The target is an antitoxin from the Patescibacteria group: MSKKITIPVKYPVVRDPDVLGGLPVIKGTRIPASLVFDLIKDGYHFHTIQNEYPSLTKSKLSAFFALMSKSFNVTEKNLSI

The starting design is a 72-residue minibinder: MSEKEKKEFKKKLRKDFRFALEMVKKYAGDVSVDKYMKKVDKKLDNIDDDILEQMKNMSSVERILVLAHLVN

Co-folded model of the target and the binder:
Amino acid sequence: MSKKITIPVKYPVVRDPDVLGGLPVIKGTRIPASLVFDLIKDGYHFHTIQNEYPSLTKSKLSAFFALMSKSFNVTEKNLSI
Amino acid sequence: MSEKEKKEFKKKLRKDFRFALEMVKKYAGDVSVDKYMKKVDKKLDNIDDDILEQMKNMSSVERILVLAHLVN
């Protein structure tokens, strides 16, 4: 049996077996964390994302970037959402 | 995965990770993307095939988080 990699997700990303089969989503929503990432890759500004997905509050989007920064071991400065 | 499939998947991993790192730099600050990506490239060159296979079954964000963990 191969070794299983499990990376715990942290706020604002959660896994809930009852939400999209446990796919990582933004807490309190059914919005995949990967969707947020893909929208940014497609050139969407944060307030455009919030207009399309009002449940993605400024606080949650800021927390998503903080999670990414912490995971990369990068010091957070001047988040501009 | 064949050697060709591994090469293509590593290319995708590298591309997605670099974009995530650029995204973090844009909004969070002081990151040398090129230096960081050298570490990422080195890790991907030596990554266990079993780990790579497991990453195929993950979402993009999970892949980025795993790779960041392996590099740091």

The site spans the target's helices and its N-terminal stretch. Binder helices 1 and 4 cover a largely hydrophobic face that includes target F37, I40, F64, F65, M68 and F72, while binder helices 3 and 4 meet target S2 through I7. Binder D16 and E62 form salt bridges with target K41 and R15, respectively.

All structures and binding effects here are computed, with none measured in a laboratory. Each design is made from, and compared with, the parent sequence, meaning the best one so far.

Q: What would you expect A28->W + Q54->L to do to binding strength, if anything?

A: Weaken it greatly, by prediction. Leucine cannot make the side-chain hydrogen bonds that binder Q54 forms with the backbone of target K3 and I5. Tryptophan may also crowd the spot where A28, in helix 1, grazes target S69 and L79. No reliable complex emerges, so either could be responsible.

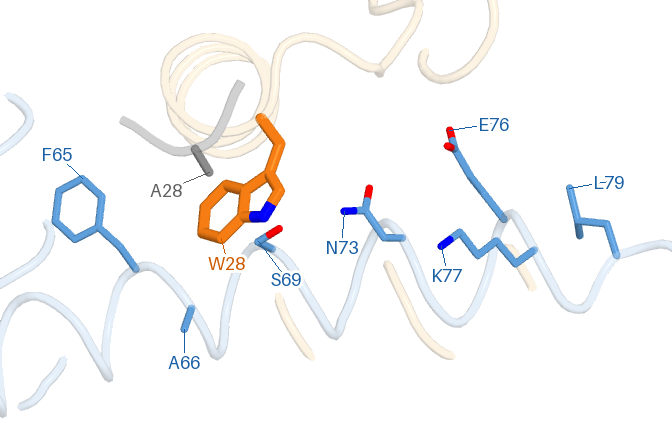
A28->W is shown near target S69, E76 and L79, with the old side chain gray, the new one orange and target residues blue. Dashes in these pictures mark polar contacts in a single prediction; only those that persist from model to model count as bonds in the text.

Q: Is S59->D + L65->R better, worse or a tie?

A: Better, as modelled. In binder helix 4, L65 only brushes the target, whereas arginine lies against target I7 and L67 and hydrogen-bonds to S71 and the P8 backbone. Its long stem and polar tip seem suited to this mixed surface. Binder loop residue D59 also sits more firmly against target P24 and S34 than serine does. The credit cannot be divided, and both enter the parent sequence.

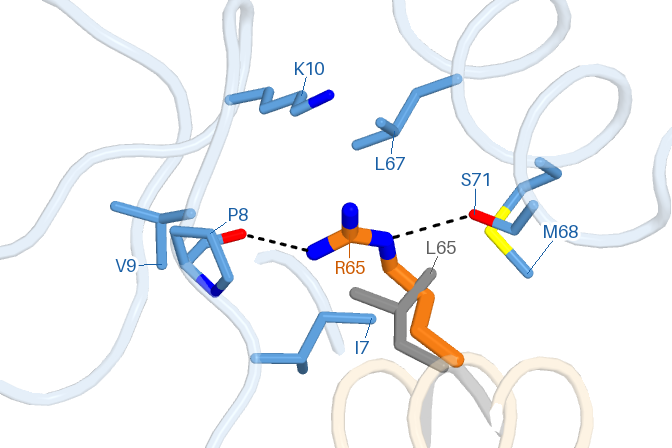
L65->R is shown with target I7, P8, L67 and S71.

Q: What is the binding outcome of F19->E + M55->L?

A: A predicted reduction. Binder F19, in helix 1, rests against target F37, I40 and K41. Glutamate forms a salt bridge with K41 but gives up the hydrophobic neighbors, which may be the cost. Binder position 55, in helix 3, makes no lasting contact with either side chain.

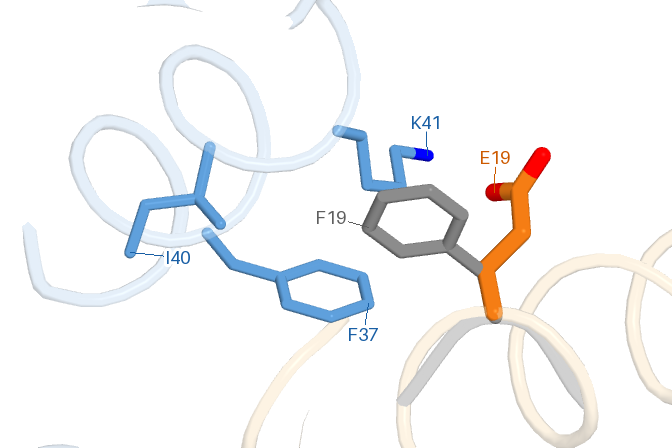
F19->E is shown with target F37, I40 and K41.

Q: Does V61->T strengthen the binder's hold on the target?

A: No, predicted binding gets weaker. Binder V61, in helix 4, nestles among target A33, F37 and F64, and threonine loses touch with F37. The two side chains are similar in shape, so the likely problem is a hydroxyl in nonpolar surroundings.

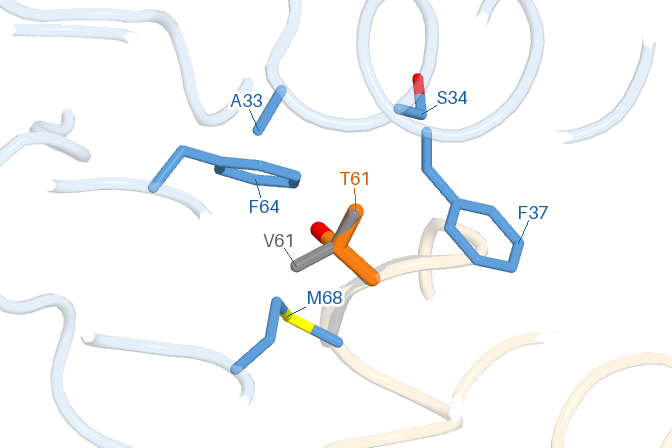
V61->T is shown among target A33, F37 and F64.

Q: Does F19->M + V24->Y + Y36->F + A68->L reduce affinity?

A: Yes, computed affinity falls sharply, and the binder's placement becomes uncertain. In the parent sequence, V24, Y36 and A68 surround target F72, while F19 covers target F37 and I40. Larger side chains at 24 and 68 may overfill the space around F72, though no single substitution can be blamed.

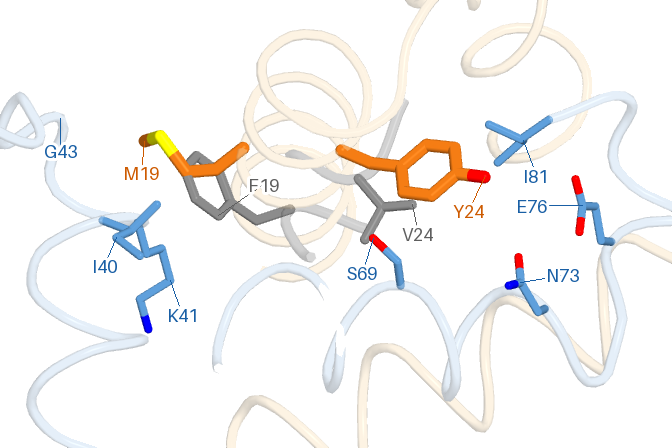
V24->Y and F19->M are shown with target I40, K41, S69 and N73.

Q: What effect, if any, would you expect from K15->E + F19->E + K43->L + M55->L?

A: Stronger binding is predicted. Binder E19 touches only target K41, and positions 15, 43 and 55 have no stable partner on the target. Elsewhere, binder Y36 gains a hydrogen bond to the target F72 backbone, and binder M58 and E62 pick up target I5 and P24, respectively.

Since F19->E + M55->L alone does worse, K15->E in helix 1, K43->L in helix 2, or both appear to make the difference. Direct contacts do not explain it, but removing lysines might ease repulsion from this lysine-rich target. All four join the parent sequence.

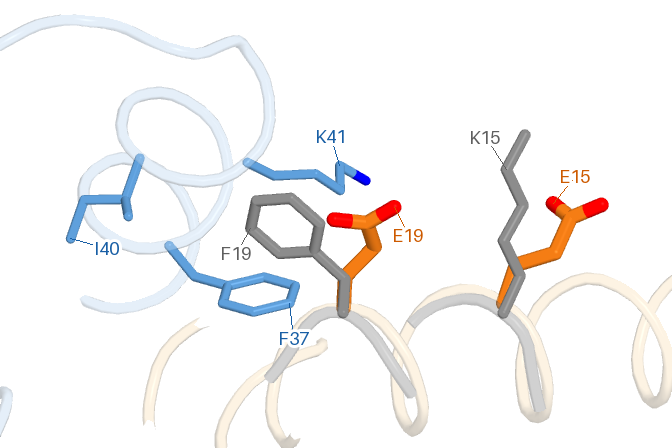
F19->E and K15->E are shown with target F37, I40 and K41.

Q: How would you tag F17->L + A28->W + V31->K + V66->S: better, worse or tie?

A: Far worse in the prediction, which finds no dependable bound arrangement. Binder F17 normally meets target F72, loop residue V31 meets target V74, and V66 meets target I5 and I7. Trading the valines for lysine and serine probably spoils hydrophobic packing, and the bulky W28 is again a suspect.

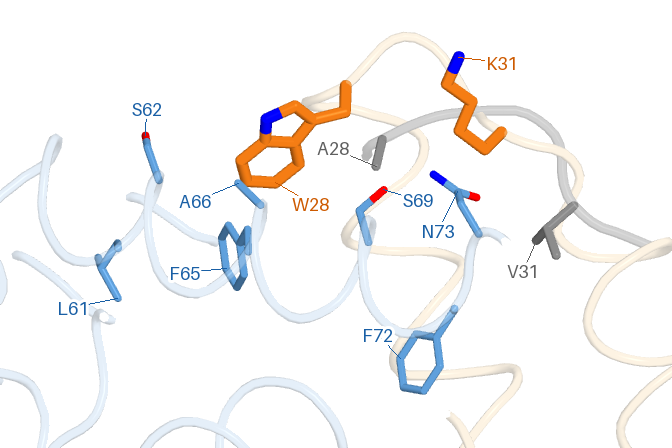
A28->W and V31->K are shown with target F65, S69 and F72.

Q: What happens to binding with L21->F?

A: A large predicted reduction. Both side chains reach target F72 from helix 1. Binder D16 loses target F37 and binder E62 loses target P24, although E19 gains a salt bridge to target K41. These shifts hardly explain so large a drop, but they suggest that the bigger ring disturbs how the binder sits.

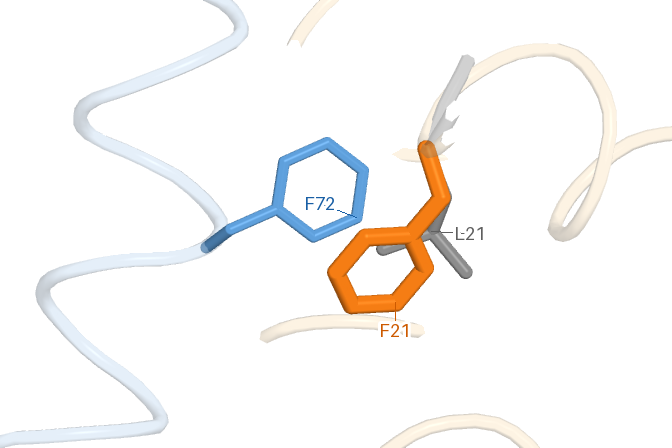
L21->F is shown beside target F72.

Q: Does E19->K + V24->T + Q54->P + V66->T tighten the binder's grip?

A: No, modelled binding gets much weaker. Binder T24 loses target M68 and V74, and T66 loses target I7. Proline at 54 removes the hydrogen bonds to the target K3 and I5 backbone and may distort helix 3. Binder K19 still touches target K41, now with a like charge. Any of these could contribute.

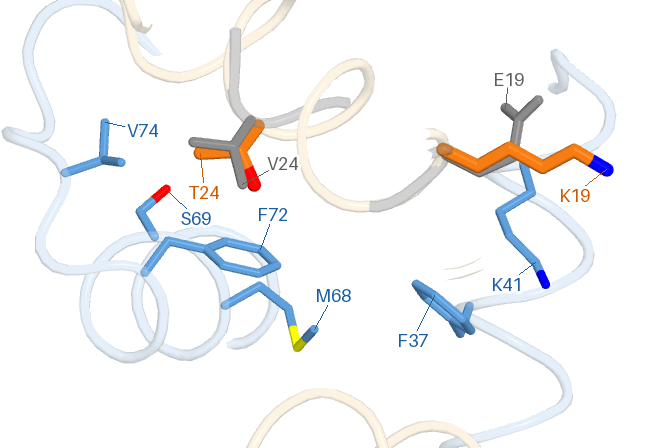
V24->T and E19->K are shown with target K41, M68, F72 and V74.

Q: Does F17->Y + A20->M + D59->L + E62->F lower affinity for the target?

A: Yes, predicted affinity drops steeply, with no trustworthy structure to inspect. Binder A20 lies against target F37 and F72, where methionine may not fit. Phenylalanine at 62 cannot keep the salt bridge to target R15. The other substitutions alter residues facing target F72, P24 and S34, so the cause remains open.

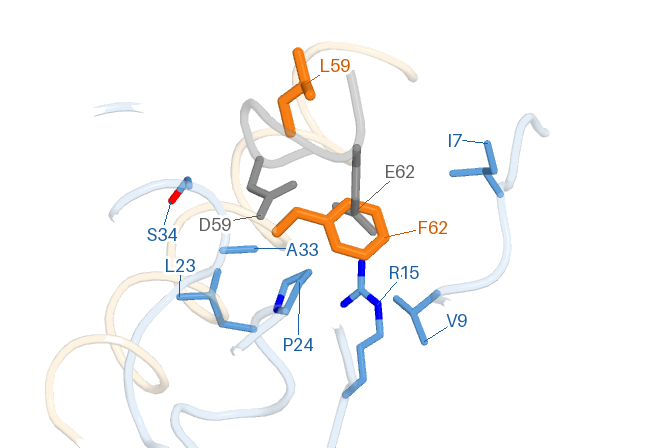
E62->F and D59->L are laid onto the parent sequence's pose near target R15, P24 and S34.

Q: What would you expect E19->D + L70->F to do to binding?

A: Probably nothing, going by the computation. Binder D19 forms a salt bridge with target K41, and F70 in helix 4 reaches target I5, which leucine does not steadily touch. The added contacts bring no clear benefit, and the parent sequence stays.

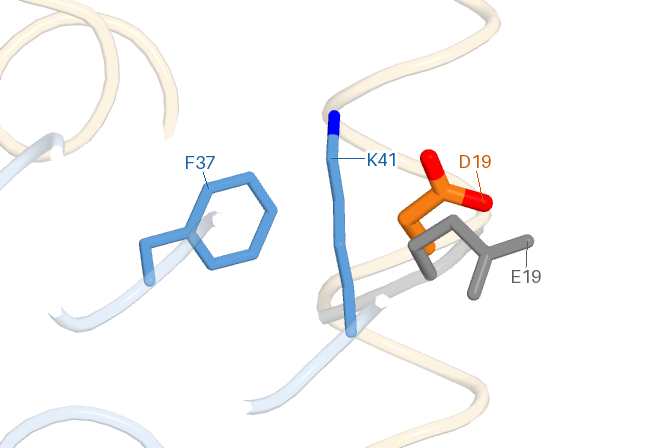
E19->D is shown with target F37 and K41.

Q: Does I64->V come out better, worse or tied?

A: A predicted tie. Valine is one carbon smaller but still meets target F37, M68 and F72 from helix 4, and binder S60 gains contact with F37. The extra carbon seems dispensable, though the parent sequence keeps I64.

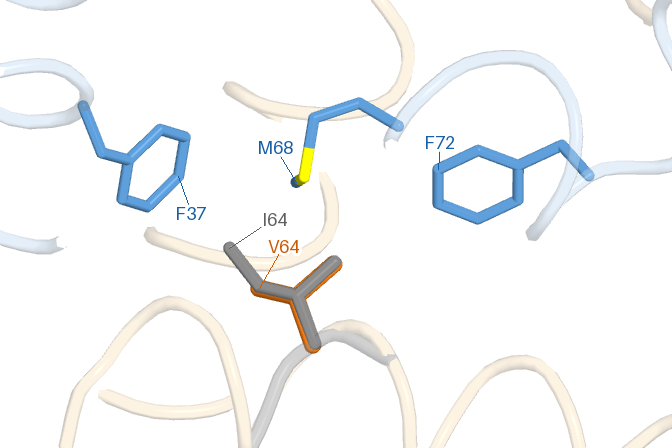
I64->V is shown among target F37, M68 and F72.

Q: What is the outcome for binding of E19->Q + Q54->R + D59->E + A68->E?

A: A large computed reduction, and the binder finds no convincing position. Binder A68, in helix 4, sits close against target S71 and F72, so glutamate could bury a charge in a tight space. Arginine at 54 might also upset the hydrogen bonds to the target backbone. Neither explanation is tested alone.

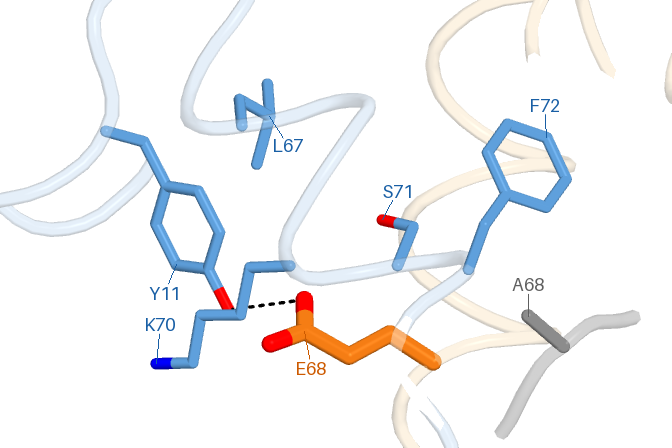
A68->E is shown with target K70, S71 and F72.

Q: Does Y36->F strengthen binding?

A: No, binding is predicted to weaken. The ring in binder helix 2 still touches target F72, but without its hydroxyl it cannot hydrogen-bond to that residue's backbone. No other contact changes, which suggests that the bond helps this parent sequence.

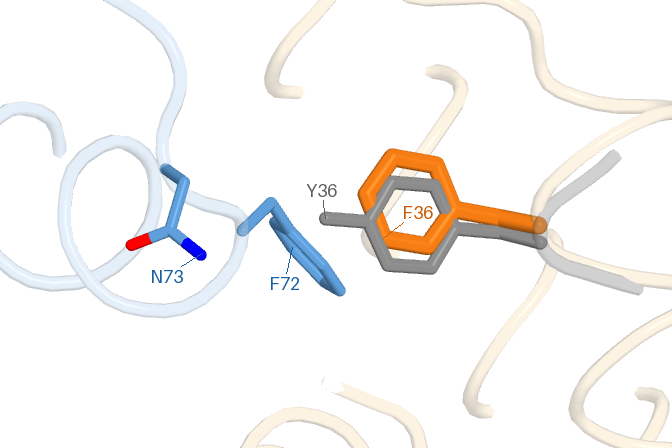
Y36->F is shown beside target F72 and N73.

Q: Does L21->E + A68->W reduce the binder's affinity?

A: Yes, expected affinity decreases greatly, and no well-defined complex is modelled. Both binder positions border target F72. A charge at 21 and a very large ring at 68 could each disrupt the hydrophobic enclosure around it.

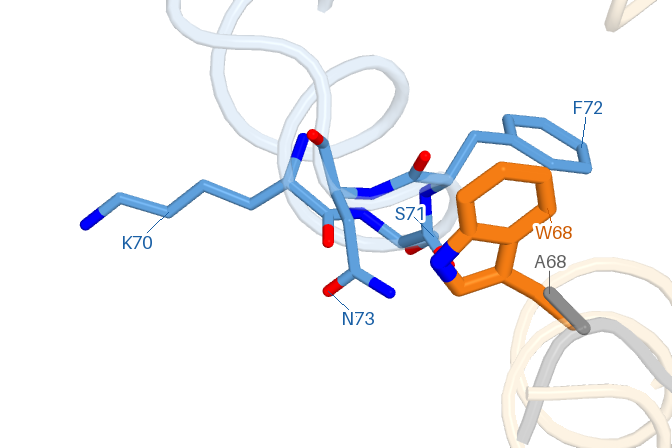
A68->W is laid onto the parent sequence's pose beside target S71 and F72.

Q: How would you expect E62->Q to affect binding strength, if at all?

A: It is predicted to strengthen it. Binder E62, in helix 4, pairs with target R15 and touches P24. Glutamine instead hydrogen-bonds to the target I7 backbone and leans on V9. Its amide can donate a hydrogen bond, which a carboxylate cannot.

Binder Q54 and L55 also gain contact with target I5, and M58 with target T6, though Q54 lets go of target K4. A closer fit along the target's N-terminal stretch appears to outweigh the lost salt bridge. Q62 enters the parent sequence.

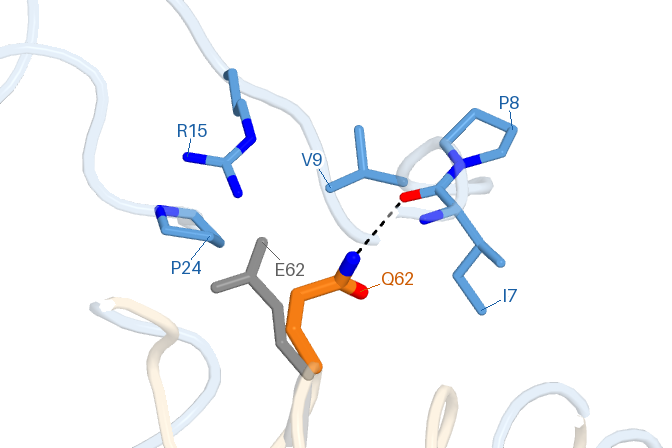
E62->Q is shown with target I7, V9, R15 and P24.

Q: Which tag fits E19->I + V24->E: better, worse or tie?

A: Far worse, as computed. Binder I19 gains target F37, but E24 loses target M68 and V74, and binder A20 slips off F37. Placing a carboxylate on this hydrophobic patch is the likelier cause, in keeping with the poor results of the designs carrying threonine or tyrosine at 24.

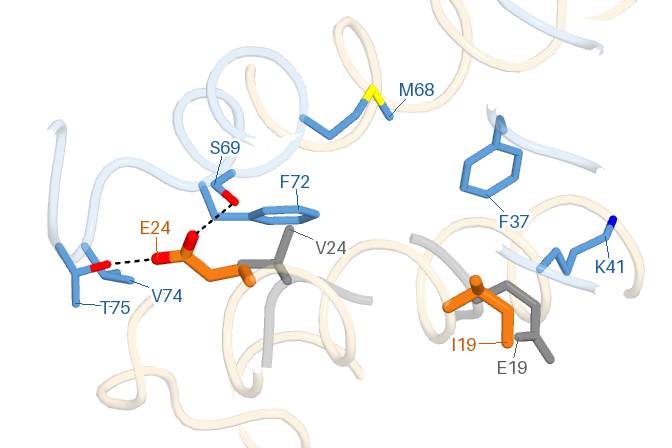
V24->E and E19->I are shown with target F37, M68, F72 and V74.

The best design overall carries K15->E + F19->E + K43->L + M55->L + S59->D + E62->Q + L65->R and is predicted to bind far better than the start: MSEKEKKEFKKKLREDFREALEMVKKYAGDVSVDKYMKKVDKLLDNIDDDILEQLKNMDSVQRIRVLAHLVN

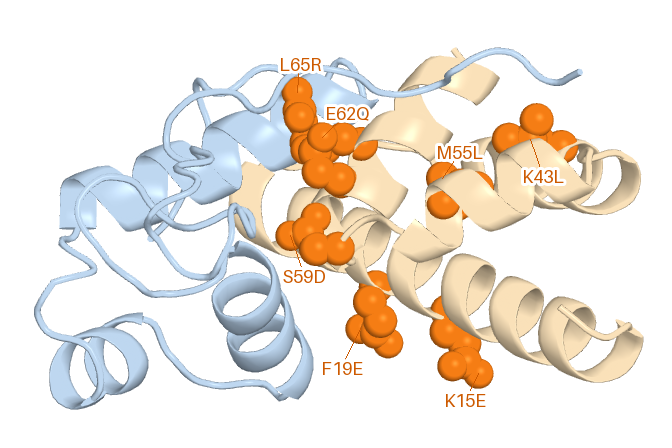
The final complex shows the target in pale blue and the binder in pale orange, with side chains that differ from the start as orange spheres.

The predictions favor a close-fitting hydrophobic surface around target F37, M68 and F72, built from binder F17, A20, L21, V24, I64 and A68. Single substitutions support leucine over phenylalanine at 21, valine over threonine at nearby 61, and tyrosine with its hydroxyl at 36, while 64 accepts isoleucine or valine. Added bulk at 20, 24, 28 or 68 and polar side chains at 24, 66 or 68 look best avoided, though that evidence comes only from combined substitutions.

Along the target's N-terminal stretch, the predictions favor side chains that hydrogen-bond to the backbone: glutamine at binder 54 and 62 and arginine at 65, with V66 covering target I5 and I7. Of these, only Q62 is tested alone. Binder position 19 accepts glutamate or aspartate in the company of E15 and L43, but an added salt bridge does not by itself ensure stronger predicted binding.